# Side-chain changes in a nanobody against a ribonuclease P protein

The starting design is a nanobody (VHH) whose CDR loops and adjoining framework rest against the strands and a neighbouring helix of its target, the ribonuclease P protein component from a Bacillota bacterium. Every structure and binding outcome here is a prediction, with no experimental measurement behind it.

Target sequence: MKREQRLTRREDFRRVYRNGSIKFGRYLVVHLLPVTDGSTKVGISVSKKVGNAVVRNRVKRRLREIVRLNWEQLPERHYVVFGAKAKSRYASHQQLQADFHQLLKV

Starting binder: QVQLQESGGGLVQPGGSLRLSCAASGFTFSFYQMRWYRQAPGEEREFVAFIVDDDDFINYADSVKGRFTISRDNGKNTLYLQMNSLKPEDTAVYFCVAEGSGETPSWGQGTQVTVSS

This is the structural model for those sequences.
């Protein structure tokens, strides 16, 4: 993911959690917030139940790669926060990608 | 029809603890994200915490992190909020909120928490 595509500010994560809609799948949850004055940005959060820091960072890296390769499937002008649930530590790349696509289906 | 009933509020001194409960019915509880919100007098509703599934994914507002613990028991269709180290600024009506995938959130009636010496 490019630097300008990342949601990094704590206040922006709070806005998305407070005001955004939710969709959830087997491995992932997504919060979606329409924005009027910006391009789409993506934040990633990984549940502490996924494992230790090494395991969580691996899952986070896999999600960043899926987002990067599938950027065109994201809704325009949205702040999007993906949450990786505990089960994601056991998911294959293909399972995470399938869950990603199902969550973003229009 | 989603039905949510909060309980466990009351008056407590600063530094004290309370445990809130939210009994849920009329939907498949395990398919819903559950949230706590609060509203102090003259303020807008404030996000407190959410939990997805059997506590697989949890998040807290910064103001309560480390003091509050959200949990759920899908066998009892009940959401909980354990509130420790309570402060006067935690005084508010606390609301249980249920949200299914792509659905409009449903709100409970709220339970009053008052932290006062």
């Amino acid at each position: 993911m490019k630097r300008e595509q990342r949601l990094t500010r704590r206040e922006d994560f709070r806005r998305v959690y407070r005001n955004g809609s939710i969709k959830f799948g087997r491995y992932l949850v997504v919060h979606l917030l329409p924005v009027t004055d910006g391009s789409t940005k993506v934040g990633i959060s990984v549940s502490k139940k996924v494992g230790n820091a090494v395991v969580r960072n691996r899952v986070k890296r896999r999600l960043r790669e899926i987002v990067r390769l599938n950027w065109e499937q994201l809704p325009e002008r949205h702040y999007v926060v993906f949450g990786a649930k505990a089960k994601s530590r056991y998911a294959s790349h293909q399972q995470l990608q399938a869950d990603f696509h199902q969550l973003l289906k229009v | 029809q989603v039905q949510l009933q909060e309980s466990g509020g009351g008056l407590v001194q600063p530094g004290g603890s309370l445990r809130l409960s939210c009994a849920a019915s009329g939907f498949t509880f395990s398919f819903y994200q559950m949230r706590w919100y609060r509203q102090a007098p003259g303020e807008e509703r404030e996000f407190v915490a959410f939990i997805v599934d059997d506590d697989d994914f949890i998040n807290y507002a910064d103001s309560v992190k480390g003091r509050f613990t959200i949990s759920r028991d899908n066998g009892k269709n009940t959401l909980y909020l354990q509130m420790n180290s309570l402060k006067p600024e935690d005084t508010a009506v606390y609301f249980c909120v249920a949200e299914g995938s792509g659905e409009t959130p449903s709100w409970g009636q709220g339970t009053q928490v008052t932290v006062s010496s």

Numbering is sequential along each chain, not by an antibody scheme. In CDR2, binder F50 and N59 lie against target Y17, binder F57 covers the patch around target V29 and G83, and binder D53 and D55 form salt bridges with target K85 and K49. Binder Q33 hydrogen-bonds to target H31, while binder R35 and Y37 bond to the backbone of target Y17 and R18. CDR3 follows the target strand carrying I22 and F24.

Each variant is compared with the parent sequence, the best design up to that point.

## F31K + E99K

Q: How does F31K + E99K look for binding?

A: Poor; predicted binding deteriorates. In the parent, binder F31 only grazes target F24, whereas binder E99 rests on target I22 and hydrogen-bonds to its backbone. The variant cannot be placed reliably. Losing E99 seems the likelier cause, but the changes are not tested separately.

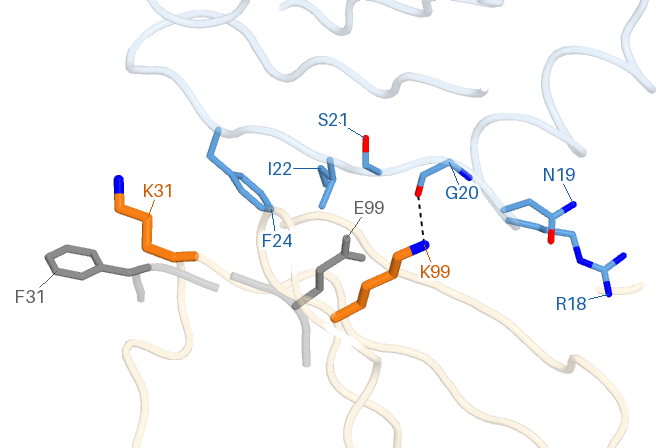
E99K and F31K near target I22 and F24, with old side chains in gray, new ones in orange and target residues in blue. In every panel, a dashed line is a polar contact in that particular model; the description keeps to bonds found in a majority of the models.

## Q33L + F57Q

Q: Does Q33L + F57Q make this nanobody a better binder?

A: No, it is predicted to be a worse one. Leucine cannot supply the hydrogen bond from binder Q33 to target H31, and glutamine lacks the ring that binder F57 lays across target V29, S45, S47 and G83. No dependable complex emerges, and either loss could be responsible.

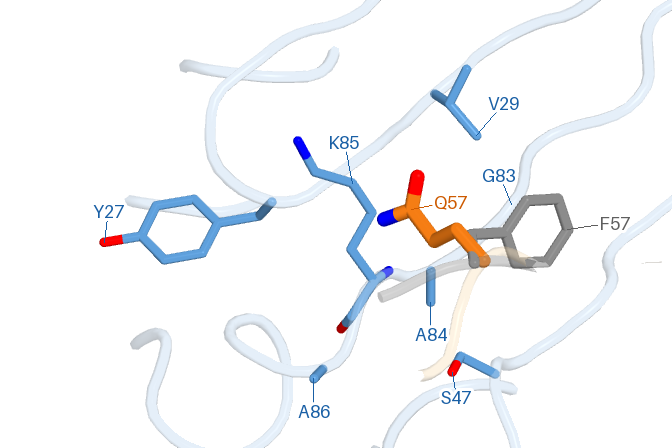
F57Q, overlaid on the earlier design's pose, near target V29, S47 and G83.

## F50E + S101R

Q: True or false: with F50E + S101R, predicted binding falls below that of the parent sequence.

A: True, it is expected to bind less well. Binder F50 originally contacts target Y17 and H31, and binder S101 touches target F24 and bonds to its backbone. The variant's position is uncertain. Adding charge at either packing site may be costly.

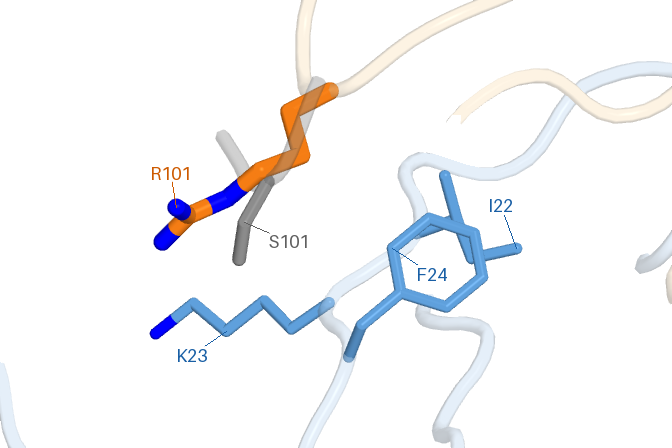
S101R beside target I22, K23 and F24.

## Y32L + G102Y

Q: What is the binding outlook for Y32L + G102Y?

A: Unfavorable; modelled binding weakens. Binder Y32 merely brushes target F24, while binder G102 makes a backbone-to-backbone hydrogen bond with target I22. A bulky tyrosine might disturb that close pairing, though two changes and no trustworthy placement leave the cause open.

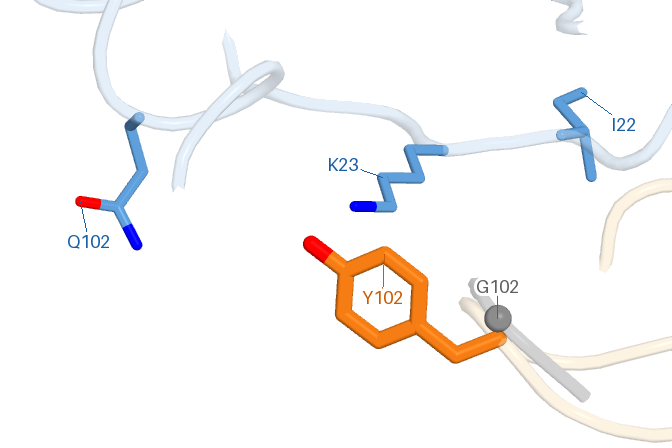
G102Y, superimposed on the earlier design's pose, with target I22, K23 and Q102.

## Q33A + N59W

Q: Is the nanobody a better binder with Q33A + N59W?

A: Yes, predicted binding improves. Binder A33 keeps contact with target I22 but gives up the hydrogen bond to target H31. Where binder N59 meets only target Y17, W59 also reaches target R14. Elsewhere, binder F50 trades target Y17 for I22, and binder D56 gains a bond to the backbone of target A86.

The broad indole plausibly suits the helix's arginine and tyrosine, but neither change can be credited alone. This variant becomes the parent sequence.

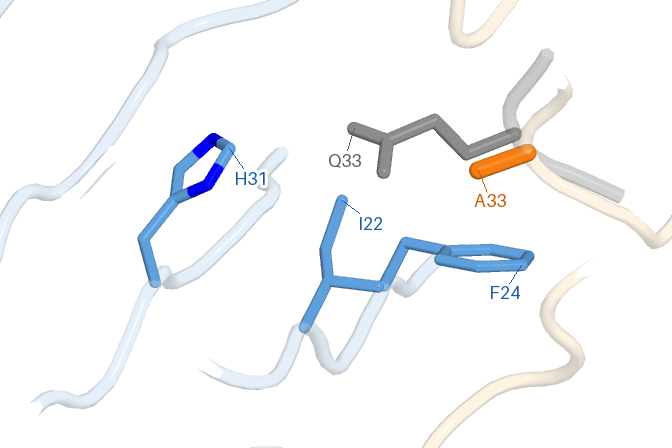
Q33A beside target I22, F24 and H31.

## F57N

Q: True or false: F57N leaves the nanobody with weaker predicted binding than its parent.

A: True, computed binding declines. In this parent, binder F57 spans target V29, S45, S47 and G83 through K85. Asparagine only skims target V29 and K85, and the backbone of binder D56 loses its bond to target S47. A small polar side chain apparently leaves this patch underfilled.

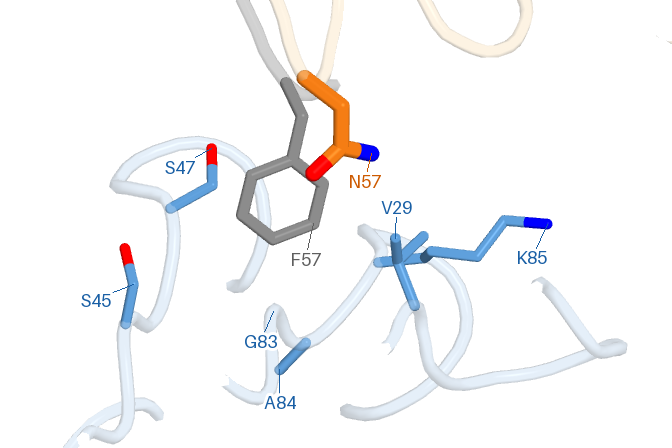
F57N among target V29, S45, S47 and K85.

## D56Q + S101Y

Q: How does binding fare with D56Q + S101Y?

A: Very poorly; predicted binding drops sharply. Binder D56 normally hydrogen-bonds with target S47 and A86, and binder S101 fits against target K23 and F24. The variant finds no convincing arrangement. Tyrosine may crowd the strand, although the glutamine could also contribute.

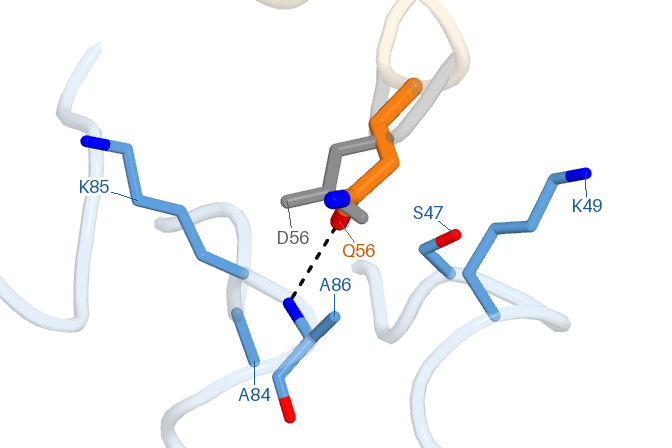
D56Q near target S47, K49 and A86.

## G100Y + S101D

Q: Does G100Y + S101D yield a better binder?

A: No, a far worse one is predicted. Binder G100 lightly touches target I22 and F24, next to the bond from binder S101 to the target backbone. Extra bulk and charge may prevent CDR3 from lying along the strand, but there is no reliable complex to confirm this.

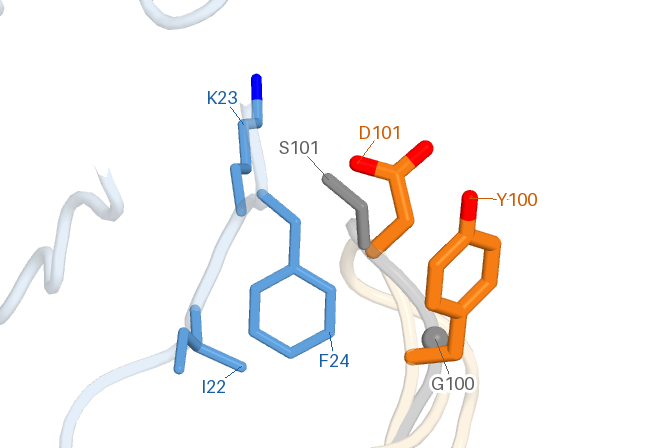
S101D and G100Y beside target I22, K23 and F24.

## F57E

Q: True or false: with F57E, the nanobody is no longer expected to bind as well as the parent sequence.

A: True, modelled binding is weaker. Binder E57 hydrogen-bonds to target S45 but loses the ring's broad packing around target V29 and G83. The bond between binder D56 and target S47 also disappears. A polar contact seems a poor exchange for aromatic coverage here.

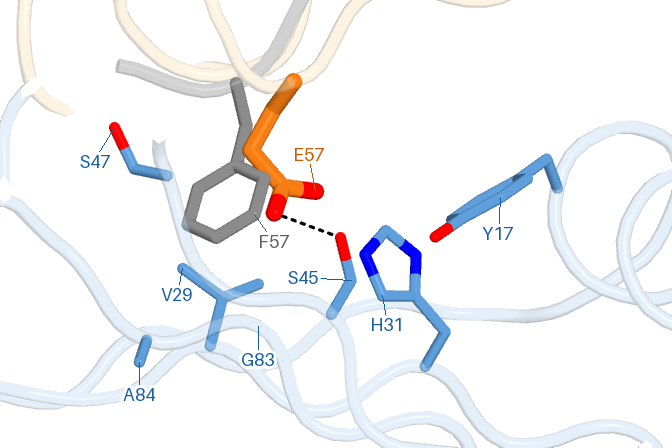
F57E near target V29, S45 and G83.

## D56Y

Q: How does D56Y look for binding?

A: Promising: predicted binding improves. Binder Y56 replaces the aspartate's hydrogen bonds with packing across target V29, S47, G83, A84 and K85. Binder F57 shifts from that patch to target Y17, and binder V52 gains target I22 and F24, though binder F50 leaves I22. The added packing may outweigh the lost bonds. D56Y joins the parent sequence.

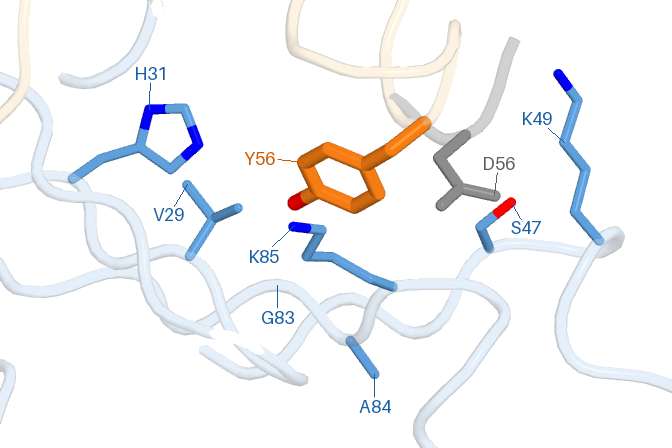
D56Y among target V29, S47, G83 and K85.

## Y32G + R35P

Q: Does Y32G + R35P improve the binder?

A: No, computed binding is much worse. Binder Y32 has only marginal contact with target F24, but binder R35 now bonds to the backbone of target Y17, R18 and G20. Proline cannot donate those bonds, and both replacements could unsettle the nanobody's fold. Without a credible placement, these remain possibilities.

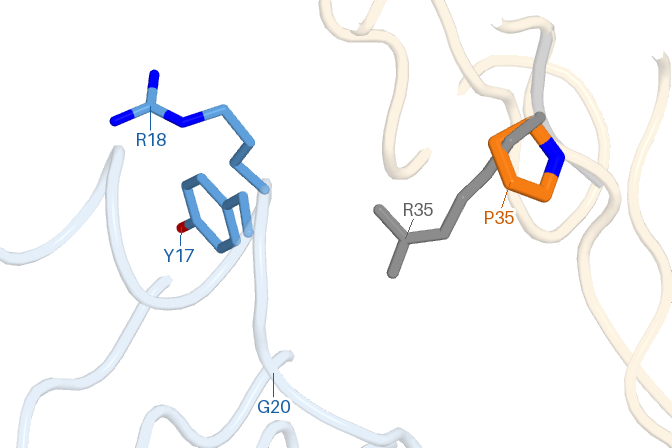
R35P, laid onto the earlier design's pose, with target Y17, R18 and G20.

## S101G

Q: True or false: S101G lowers predicted binding relative to the parent sequence.

A: True, and the predicted loss is large. Binder S101 nestles against target K23 and F24 and bonds to the F24 backbone. With glycine, the nanobody has no well-defined position. This isolated change suggests that the parent depends on serine, either for those contacts or for limiting loop flexibility.

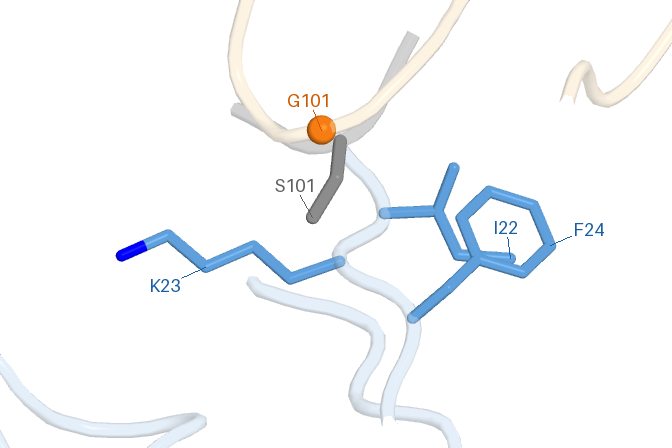
S101G next to target I22, K23 and F24.

## F57Y

Q: What are the binding prospects for F57Y?

A: Excellent; modelled binding improves greatly. Binder F57 contacts only target Y17 in this parent, whereas Y57 lies against target V29, H31 and G83 and hydrogen-bonds to H31. Binder R35 and F50 gain contact with target I22, and binder V52 takes over from Y56 at target V29.

Tyrosine probably succeeds by keeping the aromatic ring while offering a hydroxyl to the histidine. F57Y is carried forward.

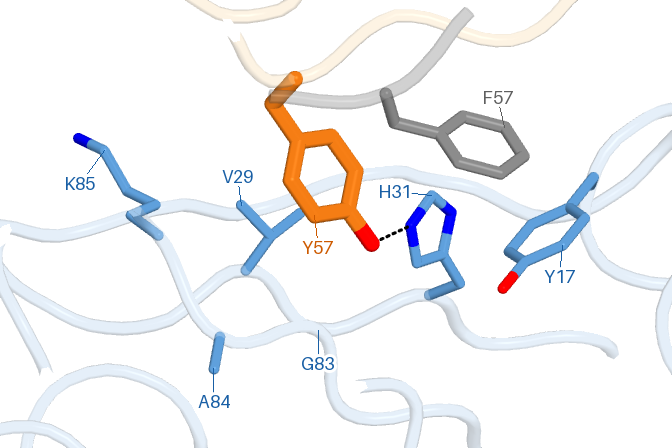
F57Y with target Y17, V29, H31 and G83.

## R35F

Q: Does R35F make this nanobody a better binder?

A: No, it is predicted to be far worse. Binder F35 still touches target I22 but cannot reproduce arginine's bond to the backbone of target G20. Binder F50 also loses target I22, and binder W59 loses target R18. The exposed backbone here appears to favor a hydrogen-bond donor over hydrophobic bulk alone.

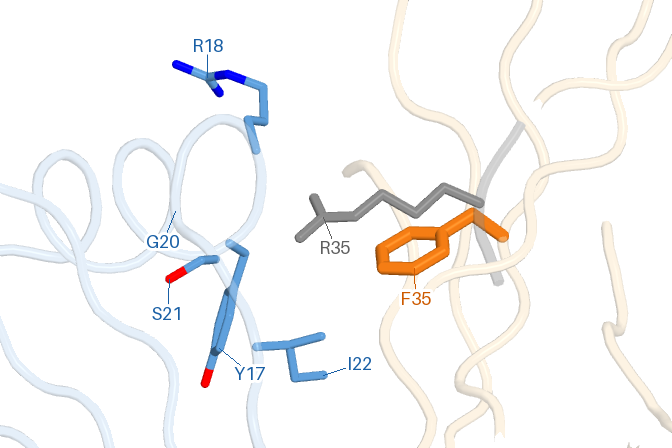
R35F near target R18, G20 and I22.

## W59E

Q: True or false: with W59E, expected binding falls short of the parent's.

A: True, by a wide predicted margin. Binder W59 lies across target R14, Y17 and R18. Glutamate forms salt bridges with those arginines but loses Y17, and binder Y37 loses its bond to the backbone of target R18. Charge pairing seems unable to replace the indole's surface, perhaps because water competes for the charged groups.

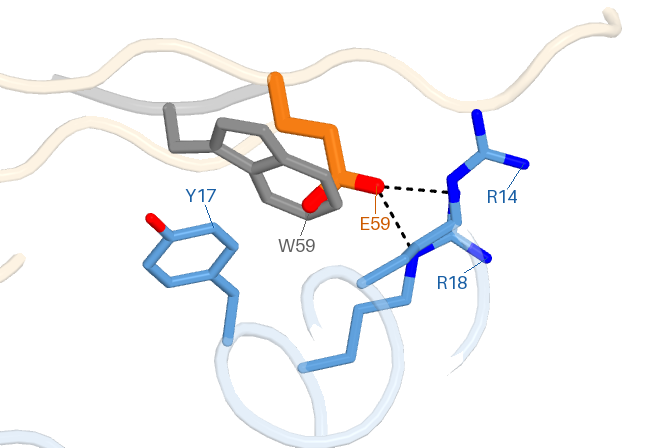
W59E beside target R14, Y17 and R18.

## Y56E

Q: How does binding look with Y56E?

A: Unremarkable, with predicted binding about the same. In this parent, binder Y56 leans only on target K49. Glutamate makes glancing contact with target K49, K85, A86 and K87, while the backbone of binder D55 gains a bond to K49. Position 56 probably matters less once binder Y57 occupies the target's V29 patch. The parent keeps Y56.

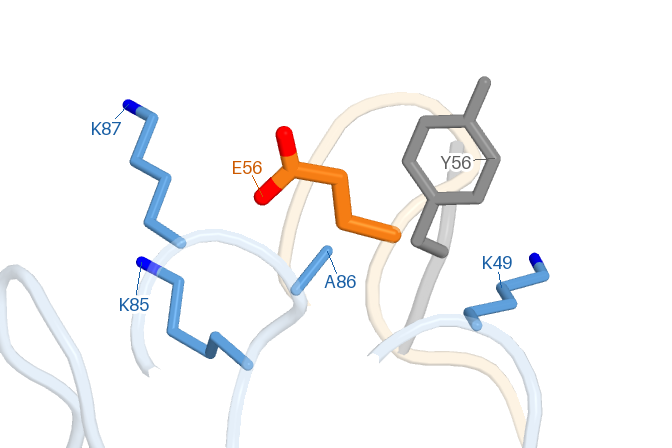
Y56E near target K49, K85, A86 and K87.

## A33L + W59N

Q: Does a better binder result from A33L + W59N?

A: No, a much worse one is expected. Binder A33 sits against target I22, where leucine may be too large, and asparagine is unlikely to match binder W59 across target R14, Y17 and R18. No reliable complex forms. The result agrees with W59E, although leucine's share is unknown.

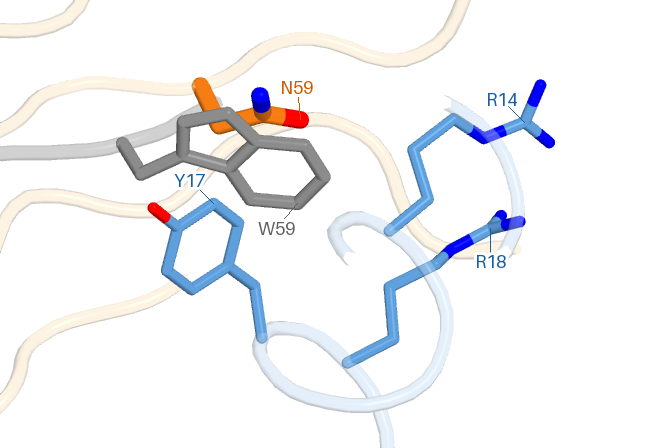
W59N alongside target R14, Y17 and R18.

## Y57H

Q: True or false: with Y57H, the nanobody is no longer predicted to bind as well as the parent sequence.

A: True, computed binding falls steeply. Binder H57 retains a hydrogen bond to target H31 but loses tyrosine's packing against target V29, H31 and G83. Binder K65 also approaches the like-charged target R10. The hydrogen bond appears insufficient without the larger, more hydrophobic ring.

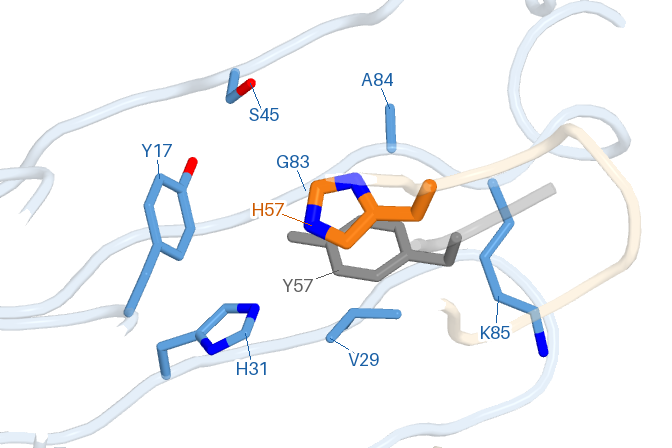
Y57H among target V29, H31 and G83.

## The overall best design

The highest-ranked design carries Q33A + D56Y + F57Y + N59W. Its interface is modelled with confidence, and its predicted binding is far better than that of the start.

Final binder: QVQLQESGGGLVQPGGSLRLSCAASGFTFSFYAMRWYRQAPGEEREFVAFIVDDDYYIWYADSVKGRFTISRDNGKNTLYLQMNSLKPEDTAVYFCVAEGSGETPSWGQGTQVTVSS

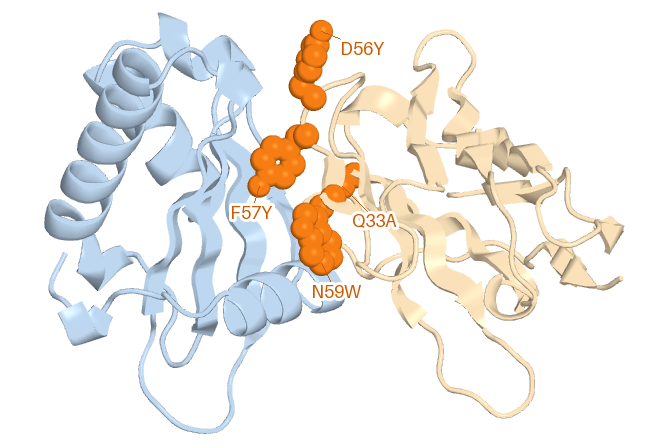
The whole final complex, with the target in pale blue, the binder in pale orange and side chains that differ from the start as orange spheres.

## What this target wants from a binder

The predictions favor large aromatic side chains at binder positions 57 and 59. Tyrosine at 57 covers target V29 and G83 while bonding to target H31, and tryptophan at 59 spans target R14, Y17 and R18. Smaller polar or acidic replacements fare worse, even when they form hydrogen bonds or salt bridges.

Binder position 35 favors arginine, which can donate hydrogen bonds to the target backbone. Alanine fits at binder position 33, though its own benefit is not isolated. With binder Y57 present, position 56 accepts tyrosine or glutamate about equally. Binder Y37, F47, F50, V52 and E99 supply supporting contacts, and binder D53 and D62 pair with target K85 and R14.

The predictions also favor preserving CDR3 along the target's I22 strand. Glycine at binder position 101 is best avoided, and every variant with a bulky or newly charged side chain at binder positions 99 to 102 ranks lower, although each of those carries a second change.